# Reading substitutions in a nanobody against a ribonuclease P protein

The surface this binder covers on the ribonuclease P protein component from Leptotrichiaceae takes in a strand, the helices around it and neighbouring loops. It mixes hydrophobic side chains with many charged ones.

Target sequence: MEKLRKSKEFNRVYNKGKKLSGKYILIFEYNAKSQRLGFVASKKTGNSVYRSRAKRLLREAARLNIDLFRLDKEYVLVAKSIFKDKMKEIKYQDIEQDLKNIFKRKKNI

Starting design, a nanobody (VHH) of 125 residues: EVQLVESGGGVVQPGGSLRLSCAASGFTFSDYLMSWVRQAPGKGPEWVSSINRAGSDTLYADSVKGRFTISRDNSKNTLYLQMNSLRPEDTALYYCARDSYDYGSDFERPFIDHSSQGTLVTVSS

Predicted structure:
Amino acid sequence: MEKLRKSKEFNRVYNKGKKLSGKYILIFEYNAKSQRLGFVASKKTGNSVYRSRAKRLLREAARLNIDLFRLDKEYVLVAKSIFKDKMKEIKYQDIEQDLKNIFKRKKNI
Amino acid sequence: EVQLVESGGGVVQPGGSLRLSCAASGFTFSDYLMSWVRQAPGKGPEWVSSINRAGSDTLYADSVKGRFTISRDNSKNTLYLQMNSLRPEDTALYYCARDSYDYGSDFERPFIDHSSQGTLVTVSS
């Protein structure tokens, strides 16, 4: 039952959320009663080791920059396929800067 | 060791105001989202309000919107709750709380990992 609700919540944000795109990160955001963050790495980002590292980089960037995220929204952060081609070259700072750039562009609208 | 110590509770008439303070020590206060939670006699805990690290974004329960204001002063390691237009149903023990995430999960909500003992607010004629 809990797994089904989490799957439906991911689908809602993923299918109906506002899409914000960066070089490495794709973010879906959806209005909510409280903040919630989800982290996704599909098979397009590589094998299970690559997917785990991609998710870890996203989590760390979000953790250290949590104020970029609104308290009344849910977000799904998706590692883009560029991770597969550049996994060993991608550093934490690349992900953090991409995250900051995504939200900076949003503010300038 | 993490410590959260609140003050400012008391007895007030309906329509009155109180300001709660919560002094934090034993951790880097500015790194954490903070919340106020209340528990009325014989009831379960009710989330009241939350504030992000910088104090630039806030969120309120519907029952307190427009009457309560959460704020923080990171230079003083202090969280505040300004409570205006108080009603008898606001009578409760009020706690401040530090929020955290379980970043080992693929989808997660913030959760309280530490809370204070609480200060009693009584709203009565």

Numbering is sequential along each chain and follows no antibody scheme. On the target, the strand includes Arg36 to Phe39, a helical stretch runs from Lys55 to Asp67, and a loop carries Arg70 to Asp72.

Every structure and binding effect described here is computed, not measured. Each step applies substitutions chosen by a script to the parent, the best design so far.

## Isoleucine 51 to tryptophan, phenylalanine 107 to glutamine

Is binding worse or better with isoleucine 51 to tryptophan and phenylalanine 107 to glutamine?

Far worse, by prediction. In the parent, Phe107 rests against target Glu9, Phe10 and Arg36 to Gly38, while Ile51 only grazes target Leu71. The variant cannot be placed reliably. Losing the aromatic ring may hurt, as may the bulk of tryptophan, but the effects cannot be separated.

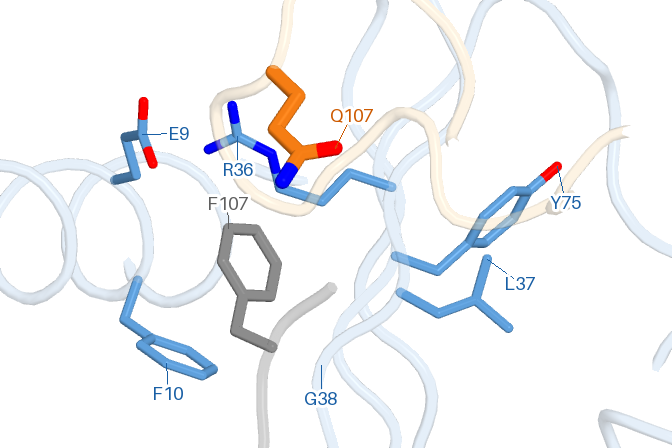
Phenylalanine 107 (gray) to glutamine (orange), overlaid on the parent's pose, with target residues including Glu9, Phe10 and Arg36 in blue. In every panel, a dashed line is a polar contact in that particular model; the description keeps to bonds found in a majority of the models.

## Arginine 53 to aspartate

What happens when the binder carries arginine 53 to aspartate?

Predicted binding deteriorates sharply. Arg53 lies against target Ile66 and Asp67 and hydrogen-bonds to the backbone of Leu64. No dependable pose emerges with aspartate, which plausibly lacks the reach and is repelled by Asp67.

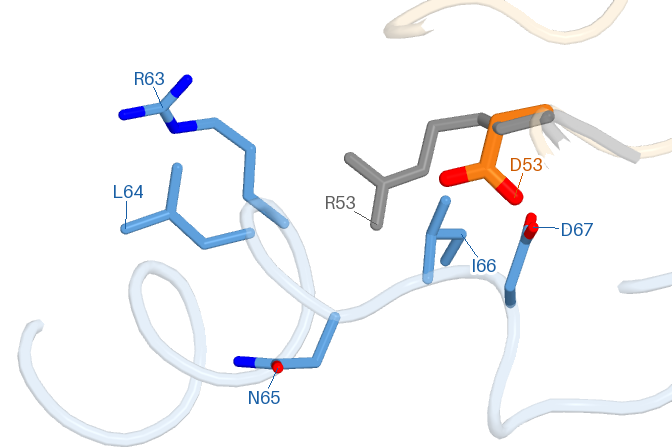
Arginine 53 to aspartate, overlaid on the parent's pose, beside target Leu64, Ile66 and Asp67.

## Arginine 109 to serine

Does arginine 109 to serine make a better, worse or equivalent binder?

A far worse one, as modelled. Arg109 hydrogen-bonds to target Ser34 and leans on Arg36 despite their like charges. Serine only brushes target Gln35 and Arg36. It may be too small here, though the contacts do not fully explain so large a drop.

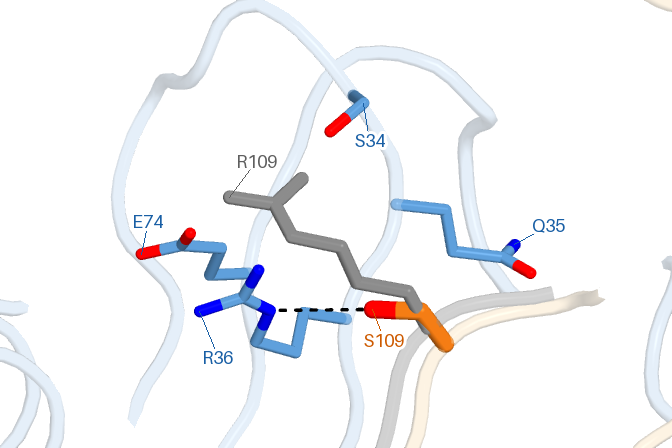
Arginine 109 to serine, with target Ser34, Gln35 and Arg36.

## Tyrosine 101 to isoleucine

Does tyrosine 101 to isoleucine retain, exceed or fall short of the parent's binding?

It is predicted to fall far short. Tyr101 hydrogen-bonds to target Gln35 and sits against Leu37 and Ile66. The variant's placement is uncertain. Isoleucine is hydrophobic but has neither ring nor hydroxyl, which suggests that hydrophobicity alone is insufficient.

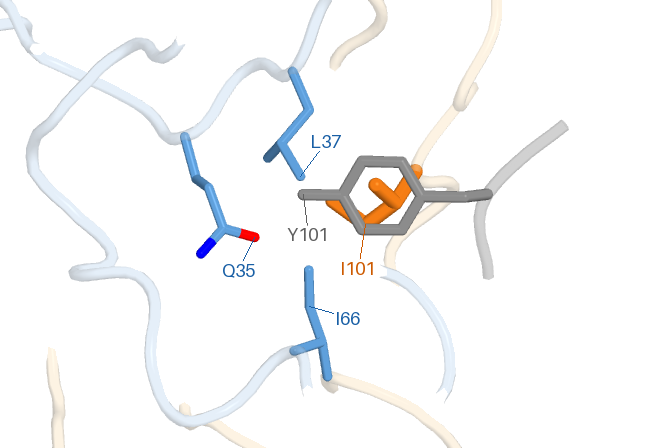
Tyrosine 101 to isoleucine, with target Gln35, Leu37 and Ile66.

## Asparagine 52 to aspartate, glycine 104 to glutamine

Is binding worse or better with asparagine 52 to aspartate and glycine 104 to glutamine?

Much worse in the computation, so the starting design remains the parent. Its Asn52 touches target Asp67, and its Gly104 skims target Arg59. The variant has no trustworthy pose. A negative charge beside Asp67 could be responsible, but so could the loss of glycine's flexibility.

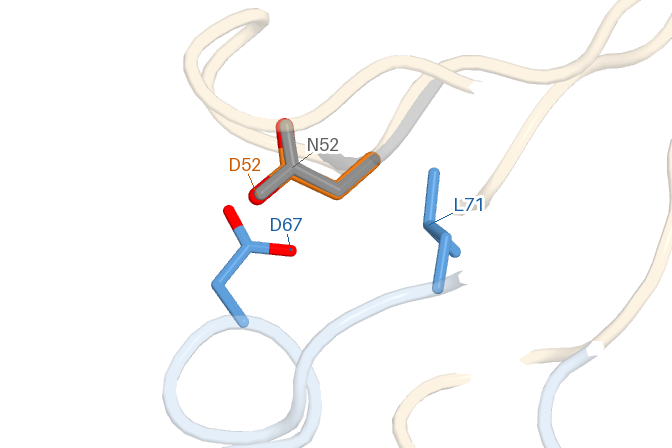
Asparagine 52 to aspartate, overlaid on the parent's pose, near target Asp67 and Leu71.

## Phenylalanine 107 to tyrosine, proline 110 to arginine

What happens with phenylalanine 107 to tyrosine and proline 110 to arginine?

Predicted binding improves, and both are carried forward. Tyr107 keeps a ring against target Glu9, Phe10 and Arg36, gives up Leu37 and Gly38, and adds hydrogen bonds to Glu9 and Glu74. Arg110, like the proline, hardly reaches the target. Elsewhere, binder Leu33 eases off target Ile66, and binder Arg109 off target Arg36. A hydroxyl suits the nearby carboxylates, but neither substitution is tested alone.

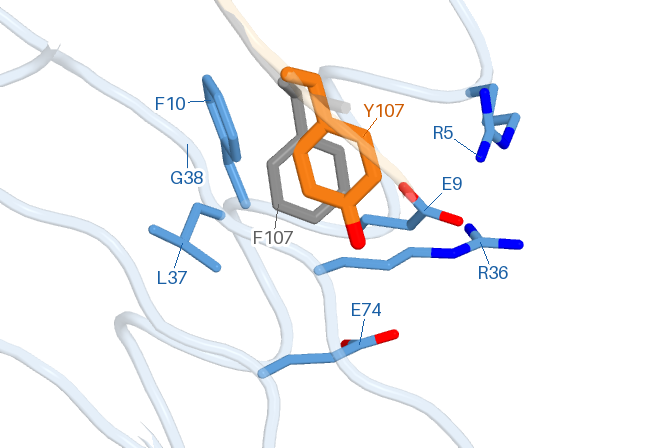
Phenylalanine 107 to tyrosine, with target Glu9, Phe10, Arg36 and Glu74.

## Aspartate 106 to isoleucine

Is the binder better, worse or equivalent after aspartate 106 to isoleucine?

About equivalent, by prediction, so the parent stays. Asp106 forms salt bridges with target Lys55 and Arg59 and pairs its backbone with that of Phe39. Isoleucine holds no lasting contact, and binder Arg53 loses a hydrogen bond to the backbone of target Arg63. The contacts do not explain why this costs so little.

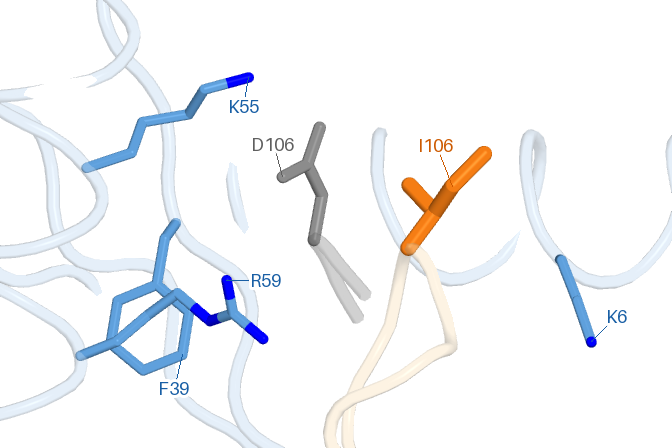
Aspartate 106 to isoleucine, with target Phe39, Lys55 and Arg59.

## Glycine 104 to arginine, glutamate 108 to leucine

With glycine 104 to arginine and glutamate 108 to leucine, does the variant match, exceed or trail the parent?

It exceeds it in modelled binding and becomes the parent. The backbone of Arg104 gains a hydrogen bond to target Arg59. Leu108 keeps glutamate's backbone bond to target Leu37 and its contact with Phe39, while trading a salt bridge with Arg59 for packing against Leu37. Binder Asp106 loses its own bridge to Arg59 and its packing against Lys55. Hydrophobic contact may be worth more here than charge pairing, though either substitution could supply the gain.

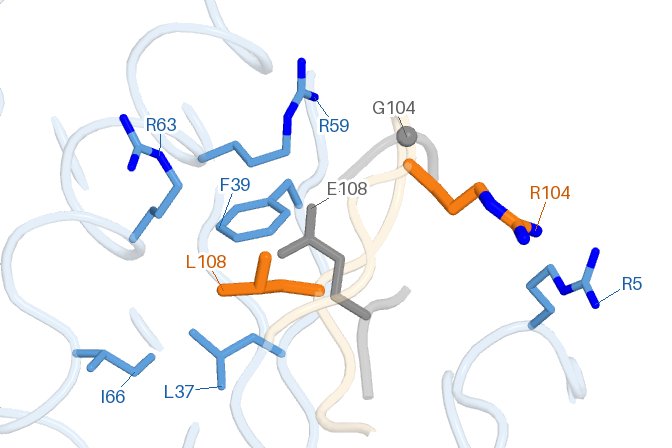
Glutamate 108 to leucine and glycine 104 to arginine, with target Leu37, Phe39 and Arg59.

## Alanine 54 to leucine, tyrosine 103 to histidine

Is binding worse or better with alanine 54 to leucine and tyrosine 103 to histidine?

Neither, by prediction, and the parent is kept. Position 54 still bonds to target Asp67 through its backbone, which either residue can do. His103 largely loses tyrosine's contact with target Arg59 and Arg63, but binder Leu108 now meets both, perhaps compensating.

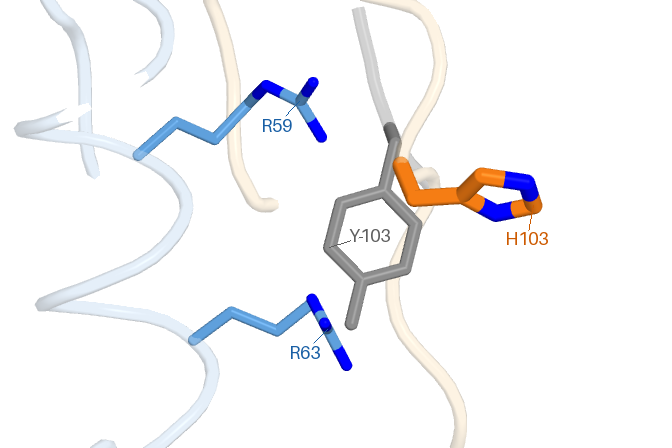
Tyrosine 103 to histidine, with target Arg59 and Arg63.

## Arginine 110 to histidine

What becomes of binding with arginine 110 to histidine?

It is expected to stay level, and Arg110 remains. Histidine rests against and hydrogen-bonds to target Gln35, which arginine only grazes. Binder Tyr107 gains contact with target Lys6, while binder Leu108 swaps packing against Leu37 for Arg63. The extra contacts bring no evident advantage.

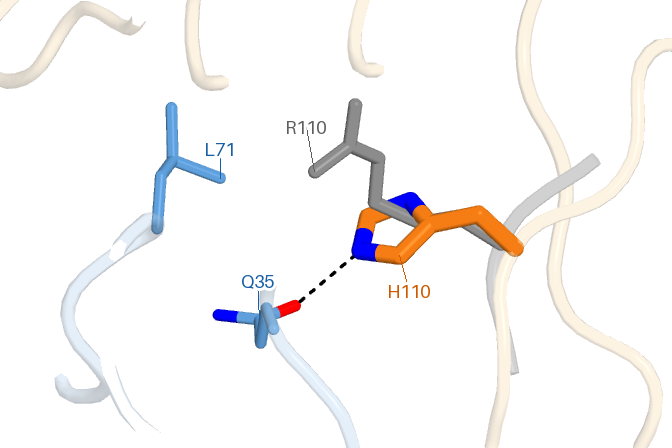
Arginine 110 to histidine, with target Gln35 and Leu71.

## Leucine 33 to alanine, arginine 104 to tryptophan

Do leucine 33 to alanine and arginine 104 to tryptophan give a better, worse or equivalent binder?

An equivalent one, as computed, so neither is adopted. Leu33's faint contact with target Ile66 and Leu71 disappears, as does Arg104's backbone bond to target Arg59. Binder Tyr101 and Arg110 settle against target Gln35 and Leu71, respectively. Neither replaced side chain appears essential in this parent.

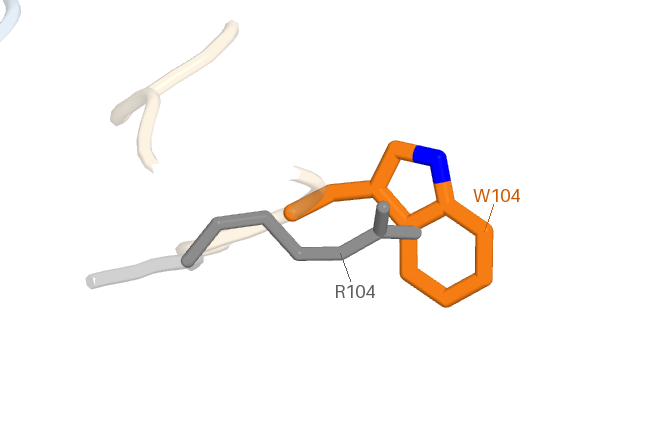
Arginine 104 to tryptophan, with the parent overlaid on the new pose and no target residue near enough to draw.

## Leucine 108 to tryptophan

Does leucine 108 to tryptophan retain, exceed or fall short of the parent's binding?

It is predicted to exceed it, and this variant becomes the parent. Trp108 preserves the backbone bond to target Leu37 and the packing against Leu37 and Phe39, then extends to Arg59, Ala62, Arg63 and Ile66. The broad indole ring probably fills the space between strand and helix better than leucine does. Binder Asp106 regains its packing against Lys55 and salt bridge with Arg59, while binder Ser105 loses a backbone bond to Arg59.

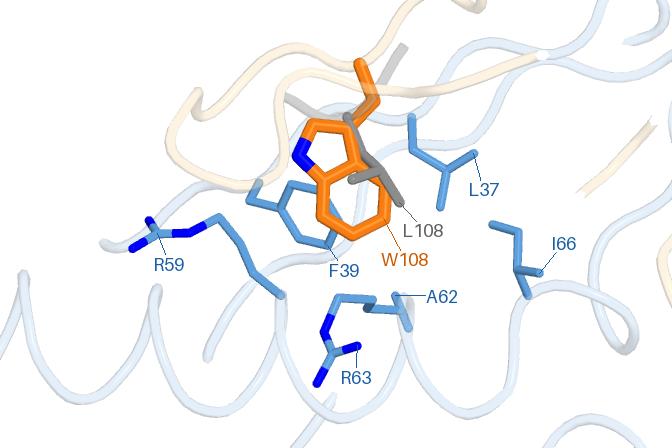
Leucine 108 to tryptophan, with target Leu37, Phe39, Arg59, Ala62, Arg63 and Ile66.

## Leucine 59 to isoleucine

Is binding worse or better with the binder's leucine 59 changed to isoleucine?

Modelled binding is essentially unchanged, so leucine stays. Both isomers lie against target Leu71 and Asp72, suggesting that the branch point matters little.

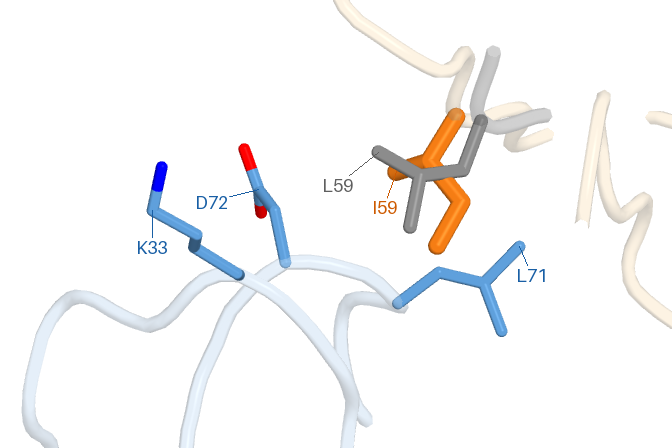
Leucine 59 to isoleucine, with target Lys33, Leu71 and Asp72.

## Leucine 59 to methionine

What happens when the binder carries leucine 59 to methionine?

Predicted binding holds level, and the parent stands. Methionine keeps leucine's contacts with target Leu71 and Asp72 and also reaches Lys33, while binder Arg109 meets target Arg36. The added reach seems to be worth little.

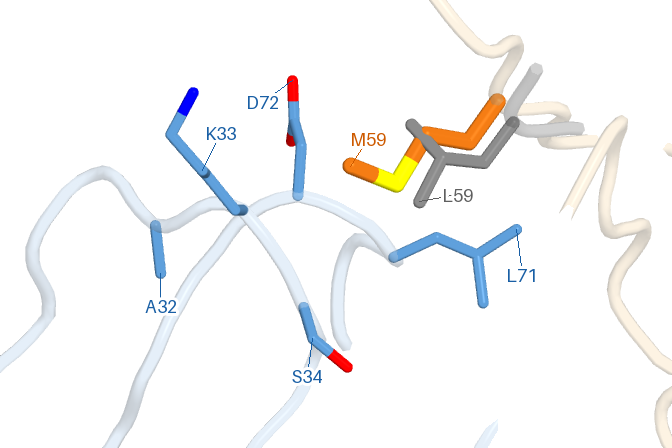
Leucine 59 to methionine, with target Lys33, Leu71 and Asp72.

## Aspartate 57 to asparagine, arginine 109 to glutamate

Is the binder better, worse or equivalent with aspartate 57 to asparagine and arginine 109 to glutamate?

Equivalent in the prediction, and neither is kept. Asn57 retains aspartate's packing against target Arg70 and Leu71 and its bond to the Leu71 backbone, but loses the salt bridge with Arg70. Glu109 gains one with target Arg36, which Arg109 scarcely meets in this parent. The effects may cancel, or both may be small.

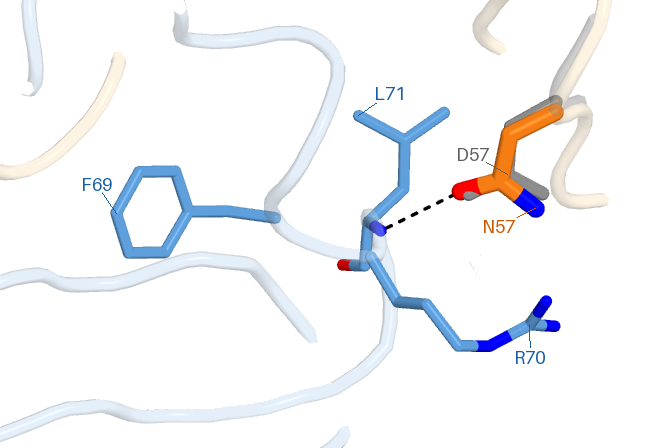
Aspartate 57 to asparagine, with target Phe69, Arg70 and Leu71.

## Leucine 59 to phenylalanine, arginine 109 to valine

With leucine 59 to phenylalanine and arginine 109 to valine, does the variant match, exceed or trail the parent?

It roughly matches it in computed binding, so the parent stays. Phe59 adds target Lys33 to the contacts with Leu71 and Asp72, and Val109 sits more closely against target Arg36. Binder Tyr107 loses its packing against target Phe10. Arginine thus appears dispensable at 109 in this setting.

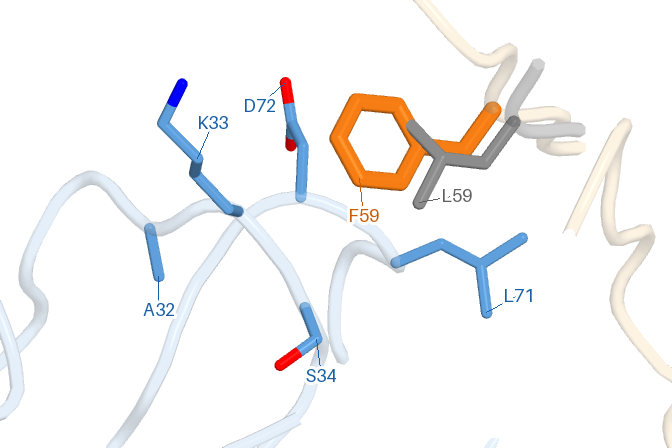
Leucine 59 to phenylalanine, with target Lys33, Leu71 and Asp72.

## The resulting design

The best design overall carries glycine 104 to arginine, phenylalanine 107 to tyrosine, glutamate 108 to tryptophan (by way of leucine) and proline 110 to arginine. It is predicted to bind far better than the starting design, and its interface is modelled with confidence.

Final sequence: EVQLVESGGGVVQPGGSLRLSCAASGFTFSDYLMSWVRQAPGKGPEWVSSINRAGSDTLYADSVKGRFTISRDNSKNTLYLQMNSLRPEDTALYYCARDSYDYRSDYWRRFIDHSSQGTLVTVSS

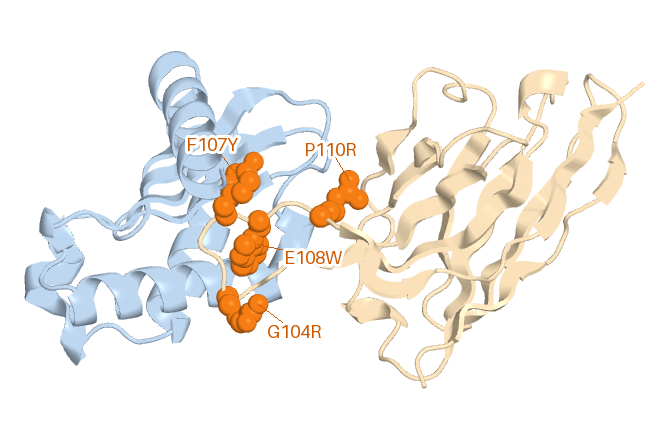
The final complex, with the target pale blue, the binder pale orange and the side chains that differ from the start as orange spheres.

## What does this target want from a binder?

The predictions favor aromatic side chains along the target's strand. The clearest case is tryptophan at binder position 108, which bonds to the Leu37 backbone and spans across to the helix. They also favor tyrosine at 107, against target Glu9, Phe10 and Arg36, although its gain comes in a paired step, and tyrosine at 101, against Gln35 and Ile66.

Around target Asp67, they favor keeping the binder's long Arg53 and neutral Asn52. Binder positions 57 and 59 cover the loop from Arg70 to Asp72, with aspartate or asparagine serving at 57 and every hydrophobic residue tried serving at 59. Individual salt bridges, even those of binder Asp106, seem to matter little.

The predictions argue against aspartate at 53 and isoleucine at 101 and, less certainly because they come in pairs, against tryptophan at 51, aspartate at 52 and glutamine at 104 or 107. Serine at 109 is costly in the starting design, while glutamate and valine are tolerated in later pairs, so a lesson from one parent needs checking in the next.